Mutating a minibinder against a Lokiarchaeota gelsolin-like protein

The target is a gelsolin-like domain-containing protein from a Candidatus Lokiarchaeota archaeon.

Target sequence: MTNEHQIIENEKKENILVFQLNAILEKFDEIDMTKSTLFSELLYHDLVLFFVDPKHKAVWIWKGRGATTRMKFLAAQLAPTIRDRYGIDYTIISVDDGEEPLDFKKCAGLA

Starting binder sequence: SKEAKELKKEIKEIRAYLREKIAKDPSLGERKVDTKLQILDAVADDVDELTPEDFEQLKKIVSELKELVKKIDKEN

Predicted starting complex, target first:
């Protein structure tokens, strides 16, 4: 049961985690990516998302252009919890909607 | 409010000062300091939009960074 094709597909599917900020409950919730959802389809302007990206050793905070100041404040405070849980040596990087760096675009399937 | 305007000004000054010092001495940019600076970056332009509880928490974060600034200034 060591099919190289199956192993590669599992690694790609399991390597990137995405969480959504819930500003009302002051927490983050993992987005279920097992159902054919493209990461790029999650980038709604009124959301803040966290991308855990093993390839770049980064926790990206993607901030929709409609995100409120409170949402941005909470996201910056919660991101270390995500990093400590999933990638202790990862760098936390803020990304503004419309100003996405190339490495984030690769992570989110935009490039 | 007047307090929010003062804090916003302090945030801009502290960010600029610490970023300059960290560029010259990266050991000052340890993870805990970087996290606090990223929090300030997130709210710098709109401090007055925070709830009273978040505003008080922000003041605490700024106070912690001001203590770091005092340590840097005394060592120079």
């Amino acid at each position: 049961m060591t099919n190289e094709h199956q192993i590669i597909e599992n690694e790609k599917k399991e390597n990137i985690l995405v969480f959504q900020l819930n500003a009302i409950l002051e927490k983050f919730d993992e987005i279920d990516m097992t159902k054919s959802t493209l990461f790029s389809e999650l980038l709604y302007h009124d959301l803040v998302l966290f991308f855990v990206d093993p390839k770049h050793k980064a926790v990206w905070i993607w901030k929709g252009r409609g995100a409120t100041t409170r949402m941005k404040f909470l996201a910056a405070q919660l991101a270390p919890t995500i990093r400590d849980r999933y990638g202790i040596d990862y760098t936390i990087i803020s990304v503004d909607d419309g100003e996405e760096p190339l490495d984030f675009k690769k992570c989110a399937g935009l490039a | 409010s007047k307090e929010a305007k003062e804090l916003k000004k302090e945030i801009k000054e502290i960010r600029a000062y610490l970023r300059e010092k960290i560029a010259k001495d990266p050991s000052l940019g340890e993870r805990k300091v970087d996290t606090k600076l990223q929090i300030l970056d997130a709210v710098a332009d709109d401090v007055d939009e925070l709830t009273p509880e978040d505003f008080e928490q922000l003041k605490k974060i700024v106070s912690e960074l001001k203590e770091l600034v005092k340590k840097i200034d005394k060592e120079n």

All structures and binding outcomes here came from a computational prediction, and none was measured.

Trial 1. The starting binder received K36R+Q38L+D54W+Q57K. On its second helix, K36 had no stable contact with the target, and Q38 hydrogen bonded to the backbone of target I92. On its third helix, D54 formed a salt bridge with target R70, Q57 hydrogen bonded to target Q77, and both lay against target F73. Predicted affinity rose, and this variant became the baseline. L38 now packed against the target's A76 and I92, and W54 spread across its E26, R70, F73 and L74. K57 only grazed F73, while R36 stayed out of contact. Elsewhere, binder I61 reached F73, and binder R31 traded a hydrogen bond to the backbone of target I88 for a salt bridge with target D84. Leucine is a plausible fit for a nonpolar patch of alanine and isoleucine, but the gain could not be assigned to any one mutation.

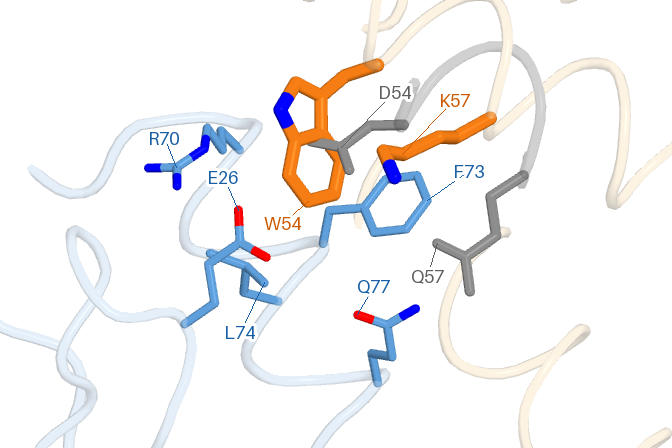
D54W and Q57K near target E26, R70, F73, L74 and Q77, with old side chains in gray, new ones in orange and target residues in blue. In every panel, a dashed line is a polar contact in that particular model; the text counts only contacts that most of the models share.

Trial 2. L58R changed a third-helix leucine that rested against target F73. The variant was expected to be a far weaker binder, so the baseline stood. The model could not place it on the target with confidence, leaving no new contacts to examine. A charged, flexible arginine was probably a poor substitute for a compact hydrophobic group beside that aromatic ring.

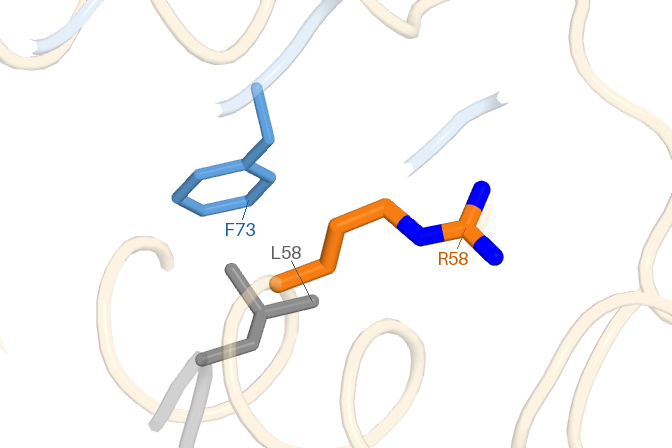
L58R shown with target F73.

Trial 3. L58Y put an aromatic side chain in place of the same leucine next to target F73. Predicted affinity fell sharply, and L58 was retained. Again no reliable complex emerged. Aromatic rings often pack well together, but tyrosine is larger and stiffer than leucine and carries a hydroxyl. Together with the arginine result, this suggested that the position needed a particular shape as well as a nonpolar surface.

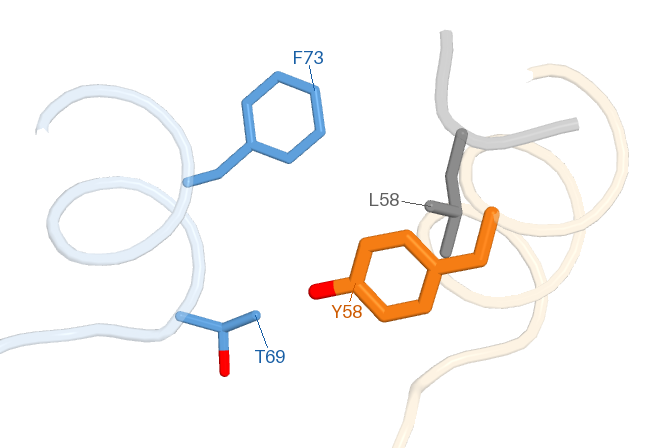
L58Y shown with target T69 and F73.

Trial 4. Next came R31Y+T35I+A42K+L50I. On the binder's second helix, R31 formed a salt bridge with target D84 while sitting near the like-charged R83, T35 touched target P80, and A42 touched target K72. L50, in the loop that follows, lay against target T69. The set was predicted to impair binding severely and was dropped. With no trustworthy binding mode, the cause remained open. One candidate was A42K, which put a long, positive side chain where a methyl group had met a target lysine.

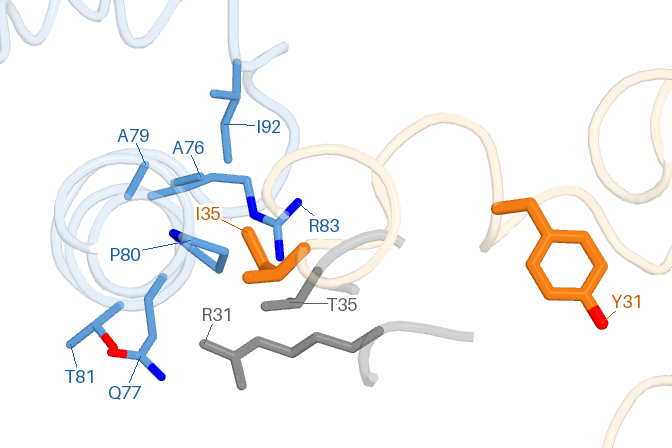
R31Y and T35I, overlaid on the baseline's pose, near target residues including P80, T81, R83 and I92.

Trial 5. P26E+E49K+W54E+I61L altered two loops and the third helix. Binder P26 had no persistent target contact, and E49 hydrogen bonded to target T69. W54 covered the target's E26, R70, F73 and L74, and I61 also touched F73. Predicted affinity fell a long way, leaving the baseline unchanged. The variant had no well-defined position on the target. E49K reversed the charge of a hydrogen-bonding residue, and both third-helix mutations reshaped the surface facing F73, so several explanations were possible.

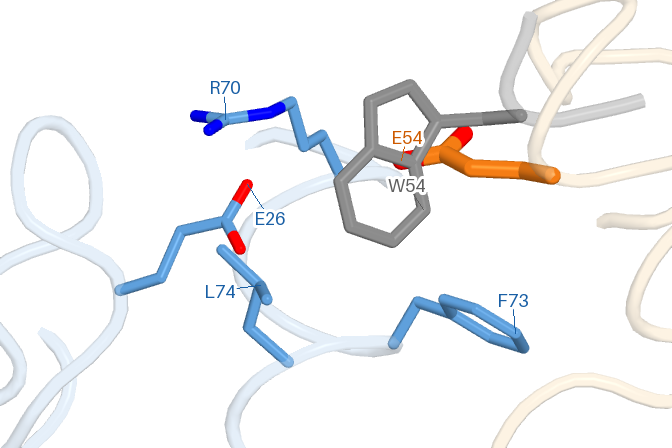
W54E shown with target E26, R70, F73 and L74.

Trial 6. L28I+L65N replaced two binder leucines, one in the loop before the second helix and one in the third helix. Neither had a lasting contact with the target. The pair was predicted to diminish binding and was not kept. I28 and N65 were also out of contact, so the interface offered no explanation. Asparagine is polar and forms helices less readily than leucine, so it may have unsettled the binder's own fold.

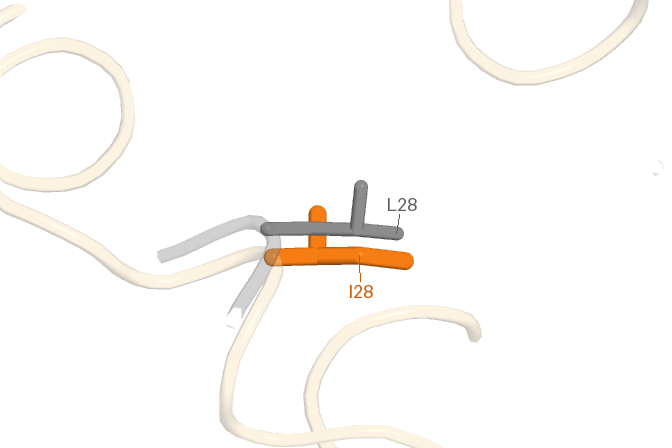
L28I, with the old binder overlaid on the new pose and no target residue near enough to draw.

Trial 7. L58M+I61V made two conservative swaps on the third helix, where both original residues packed against target F73. This variant was expected to be a much weaker binder, and the baseline stayed. M58 still lay against F73, but the shorter V61 hardly reached it. Binder D34 gained a salt bridge with target R83, and binder D46 gained a backbone hydrogen bond with target T69. These polar additions apparently could not make up for a poorer fit around the ring, although the effects of the two mutations were not separated.

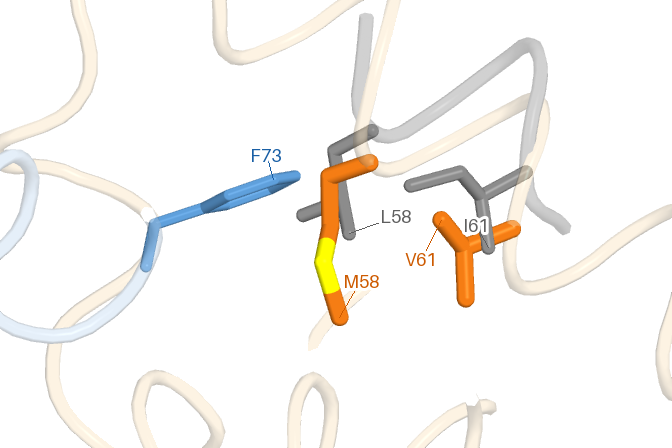
L58M and I61V shown with target F73.

Trial 8. The mutations were R31P+L38N+F55V+E56Q. Binder R31 paired with target D84 near R83, and L38 sat against the target's A76 and I92. F55 and E56, on the third helix, made no regular contact with the target. Predicted affinity dropped steeply, and none of the four was carried forward. The model found no convincing complex. L38N would have put a short polar amide on a nonpolar patch, and F55V may have removed packing inside the binder, but both explanations were inferences.

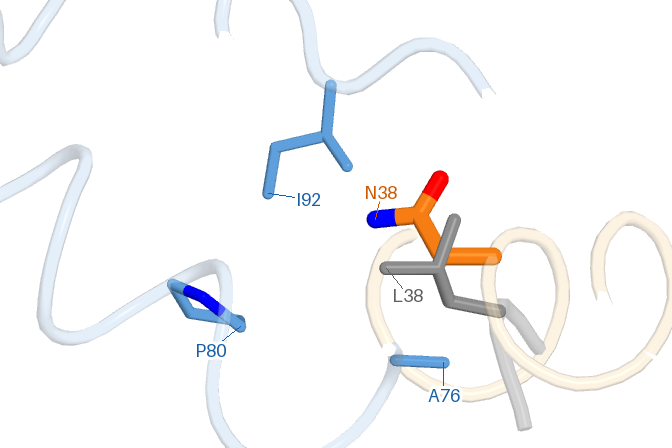
L38N shown with target A76, P80 and I92.

Trial 9. R31K+L38R+A42N+K57E was applied to the same baseline. Binder R31 had its salt bridge to target D84, L38 packed on target A76 and I92, A42 met target K72, and K57 just brushed target F73. The combination was predicted to impair binding heavily and was set aside. Its placement on the target was too uncertain to give contacts. Lysine preserved the charge at position 31, so the likelier problems were a charged arginine on the A76 and I92 patch or a larger polar group at position 42.

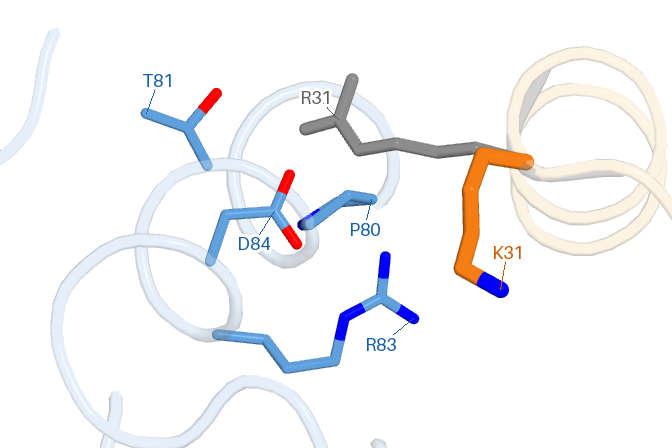
R31K, overlaid on the baseline's pose, with target P80, T81, R83 and D84.

Trial 10. R31F+L38Q+D46Q+K57R included a return to the original glutamine at position 38. Binder R31, L38 and K57 had the contacts just described, while D46, in the loop after the second helix, touched target T69 and formed a salt bridge with target K72. Predicted affinity fell greatly, so the baseline held. No dependable complex was modelled. The starting design had docked with Q38, which made that residue alone an unlikely explanation. Losing the charges at 31 and 46 together with the leucine packing may have been too much at once.

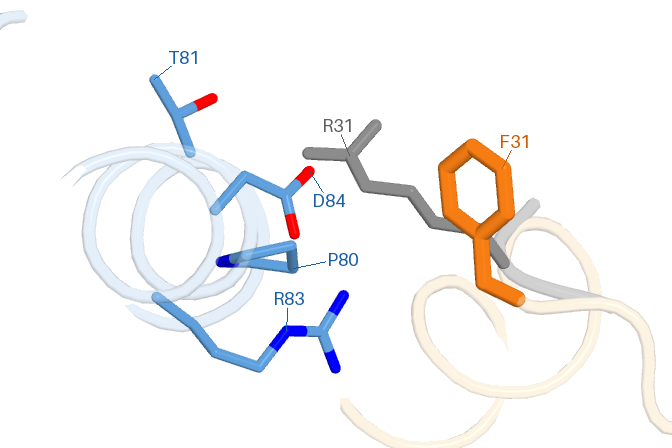
R31F, overlaid on the baseline's pose, with target P80, T81, R83 and D84.

Trial 11. R31G+A42T+E49D+W54F ran along the length of the interface. Binder R31 paired with target D84, A42 touched target K72, E49 hydrogen bonded to target T69, and W54 lay over the target's E26, R70, F73 and L74. The resulting design was expected to be a far weaker binder and was discarded. The model did not settle on a binding mode. Glycine and threonine are less favorable in a helix than the residues they replaced, and aspartate might have been too short to reach T69, but no single cause could be identified.

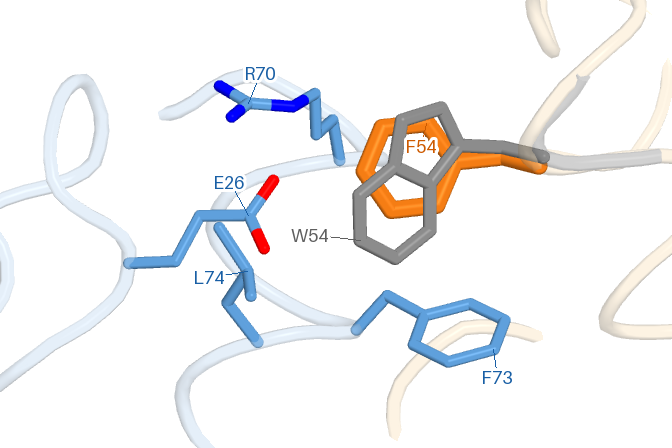
W54F, overlaid on the baseline's pose, with target E26, R70, F73 and L74.

Trial 12. G29A+T35D changed a loop glycine that had no stable target contact and a second-helix threonine that packed against target P80. The pair was predicted to boost binding and became the new baseline. D35 kept the P80 contact and added a salt bridge with target R83. Binder R31 regained its hydrogen bond to the backbone of target I88, while A29 remained out of contact. An acid at 35 plausibly suited this spot because it complemented R83, which also had the binder's positive R31 close by. An indirect contribution from the less flexible A29 could not be excluded.

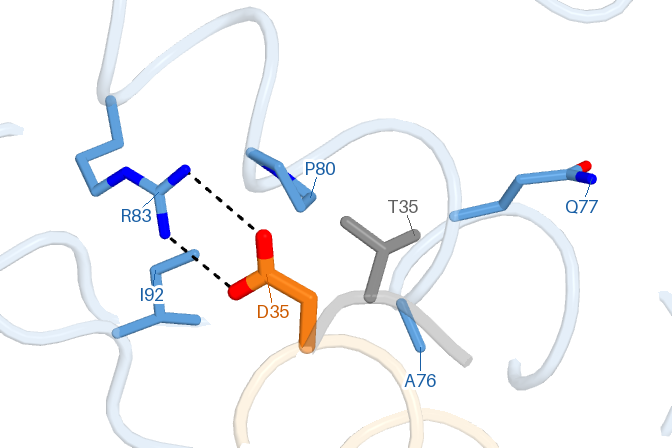
T35D shown with target A76, Q77, P80, R83 and I92.

Trial 13. D35S+A42S+E49A+L58I changed four interface residues. Binder D35 contacted the target's P80 and R83, A42 touched K72, E49 hydrogen bonded to T69, and L58 packed against F73. Predicted affinity fell markedly, and the baseline was kept. There was no credible complex to inspect. Serine could not form the salt bridge, alanine could not make the side-chain hydrogen bond, and isoleucine branches closer to the backbone than leucine. Any of these might have contributed.

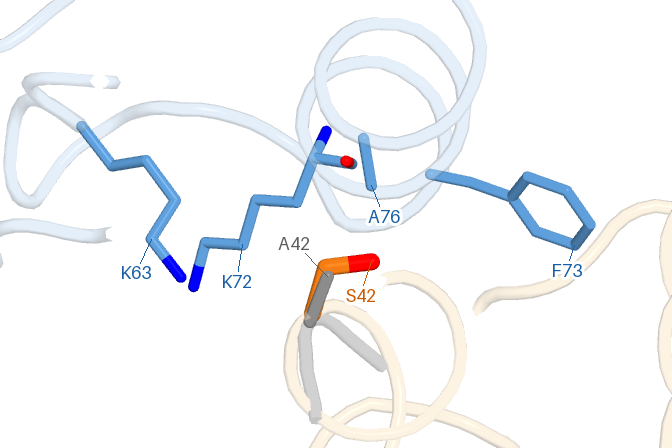
A42S, overlaid on the baseline's pose, with target K63, K72, F73 and A76.

Trial 14. V43A+L58M involved one residue from each of the binder's contacting helices. V43 packed against the target's T69 and F73, and L58 against F73. The mutations were predicted to diminish binding drastically and were not adopted. The model gave no reliable placement. As in trial 7, M58 came with the shortening of another residue touching F73, so methionine was never assessed alone. Both results were consistent with that ring needing a close-fitting hydrophobic surround.

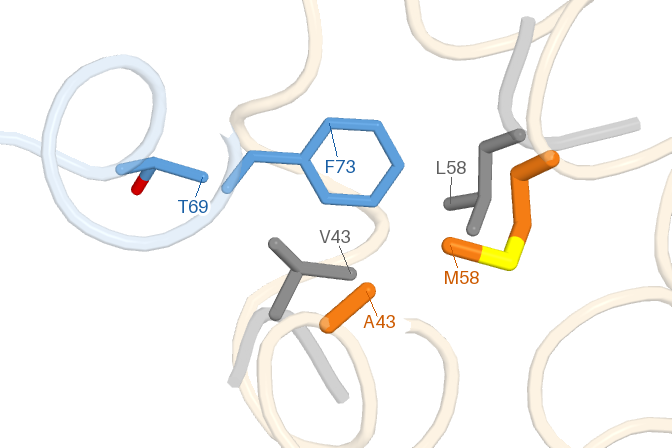
V43A and L58M shown with target T69 and F73.

Trial 15. W54D restored the starting residue at a third-helix position where tryptophan now lay against the target's R70, F73 and L74. Predicted affinity rose, and the reversion joined the baseline. D54 recovered its salt bridge with R70 and still touched F73. Binder E49 gained packing against target T69, and binder K57 settled against F73. As a single mutation, this showed that the model preferred aspartate here, probably because pairing with R70 was worth more than the broad coverage of a large ring. It also suggested that trial 1 had gained in spite of its tryptophan.

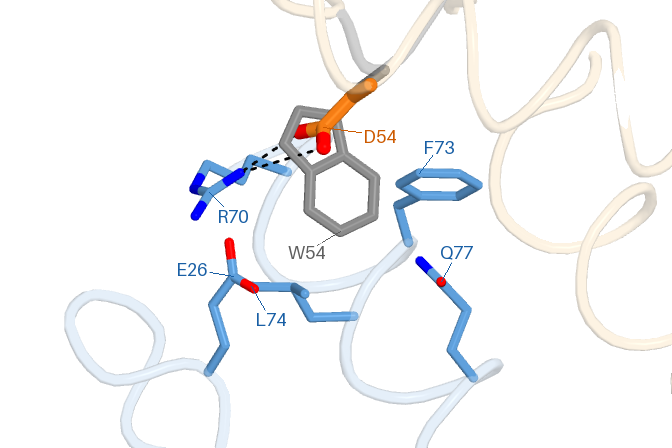
W54D shown with target E26, R70, F73, L74 and Q77.

Trial 16. R15I+D48E+T51G+V62T changed a residue in the first helix, two in the loop between the second and third helices, and one in the third helix. None had a consistent contact with the target. The set was predicted to improve binding, and all four entered the baseline. The new residues were likewise out of contact, so the interface did not account for the gain. Positions 48 and 51 flank the binder's contacting residues E49 and L50, which made a subtle adjustment of that loop one possibility.

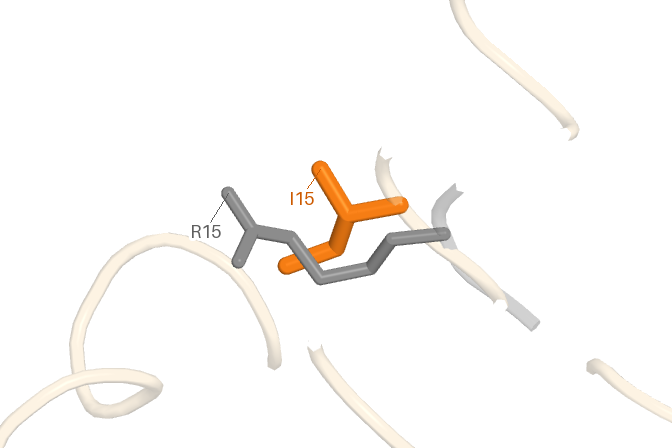
R15I, with no target residue near enough to draw.

Trial 17. R31P was tested alone. Binder R31, near the start of the second helix, packed against the like-charged target R83 and hydrogen bonded to the backbone of target I88. Predicted affinity was essentially unchanged, and the baseline kept R31. P31 made only glancing contact with R83 and lacked the hydrogen bond. Relief of charge repulsion may have balanced the lost contacts, and proline is often tolerated in the first turn of a helix. In hindsight, the large predicted losses in earlier sets that changed R31 more likely came from their other mutations.

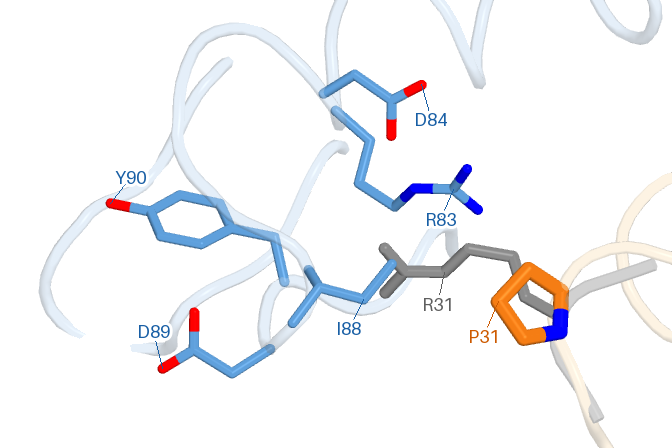
R31P shown with target R83, D84, I88, D89 and Y90.

Trial 18. E49G+D54M replaced two binder acids. E49 hydrogen bonded to and packed against target T69, and D54 paired with target R70 while touching F73. The variant was expected to be a weaker binder, so both acids stayed. G49 scarcely reached T69, and M54 lay across the target's R70, F73 and L74 with no salt bridge. Binder L38 picked up target P80, but binder K57 lost its packing on F73. The result agreed with trial 15 in favoring charge pairing over nonpolar coverage at 54, though the lost T69 hydrogen bond may have mattered as well.

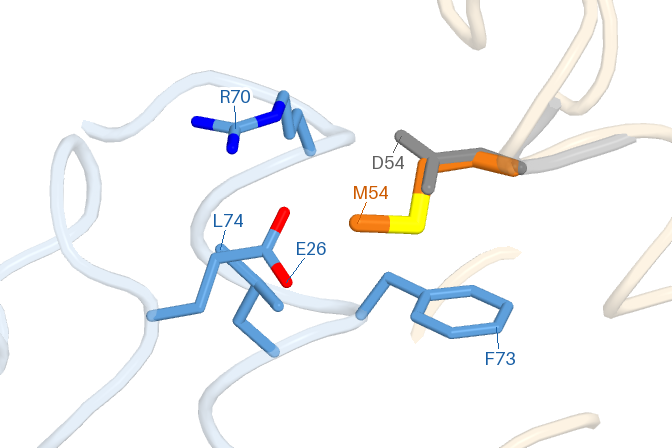
D54M shown with target E26, R70, F73 and L74.

Trial 19. I15R+K57Q restored two starting residues. Binder I15, in the first helix, had no stable target contact, and K57 packed against target F73. Predicted affinity held about level, and the baseline was left as it was. R15 remained out of contact, while Q57 lay against F73 as the lysine had. Unless the two effects cancelled, neither R15I nor Q57K had contributed much to the earlier gains.

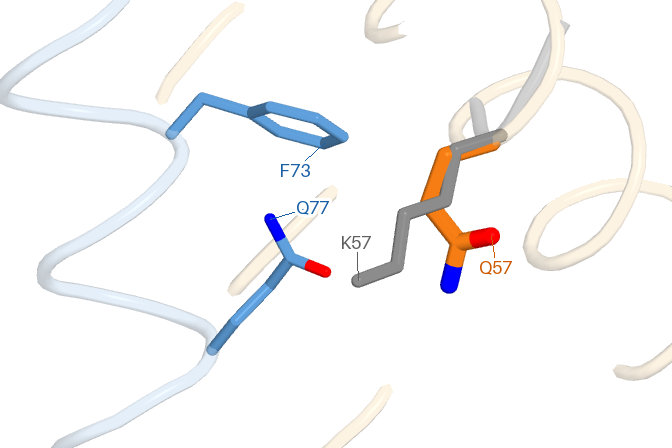
K57Q shown with target F73 and Q77.

The best design overall was the baseline from trial 16, which was expected to be a much stronger binder than the starting sequence and had a confidently modelled interface. It carried R15I+G29A+T35D+K36R+Q38L+D48E+T51G+Q57K+V62T.

Final binder sequence: SKEAKELKKEIKEIIAYLREKIAKDPSLAERKVDDRLLILDAVADDVEELGPEDFEKLKKITSELKELVKKIDKEN

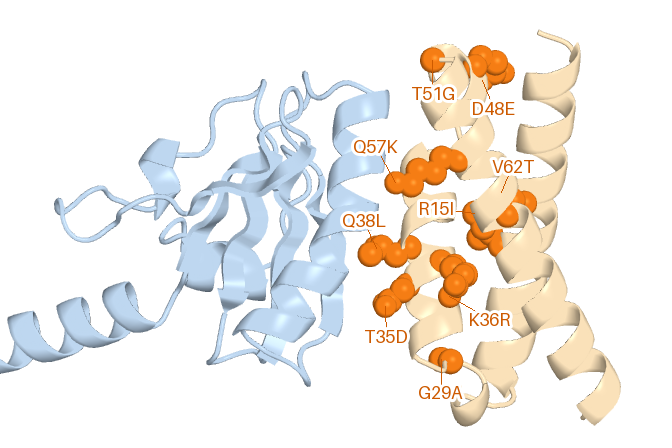
The final complex, with the target in pale blue, the binder in pale orange and side chains that differ from the start as orange spheres.

For this target, the predictions favored a snug hydrophobic surround for its F73, supplied by the binder's I39, V43, L50, L58 and I61. Leucine at 58 was the clearest requirement: arginine and tyrosine each caused a large predicted loss on their own, and every combination that changed it fared similarly. Sets that shortened V43 or I61 were also strongly disfavored. The favored design extended this nonpolar surface with L38 against the target's A76 and I92, although that leucine was never tested alone.

Around this core, the predictions favored acids at selected binder positions: D54 for target R70, D35 for target R83, and E49 for a hydrogen bond to target T69. D54 had the most direct support, and a large nonpolar residue there was worth avoiding even though it touched more of the target. Binder positions 31 and 57 appeared more forgiving. Larger residues at 42 and polar ones at 38 looked risky, but that evidence came only from combined mutations. Changes away from the interface moved predicted affinity in both directions, so those positions could not be assumed to be neutral.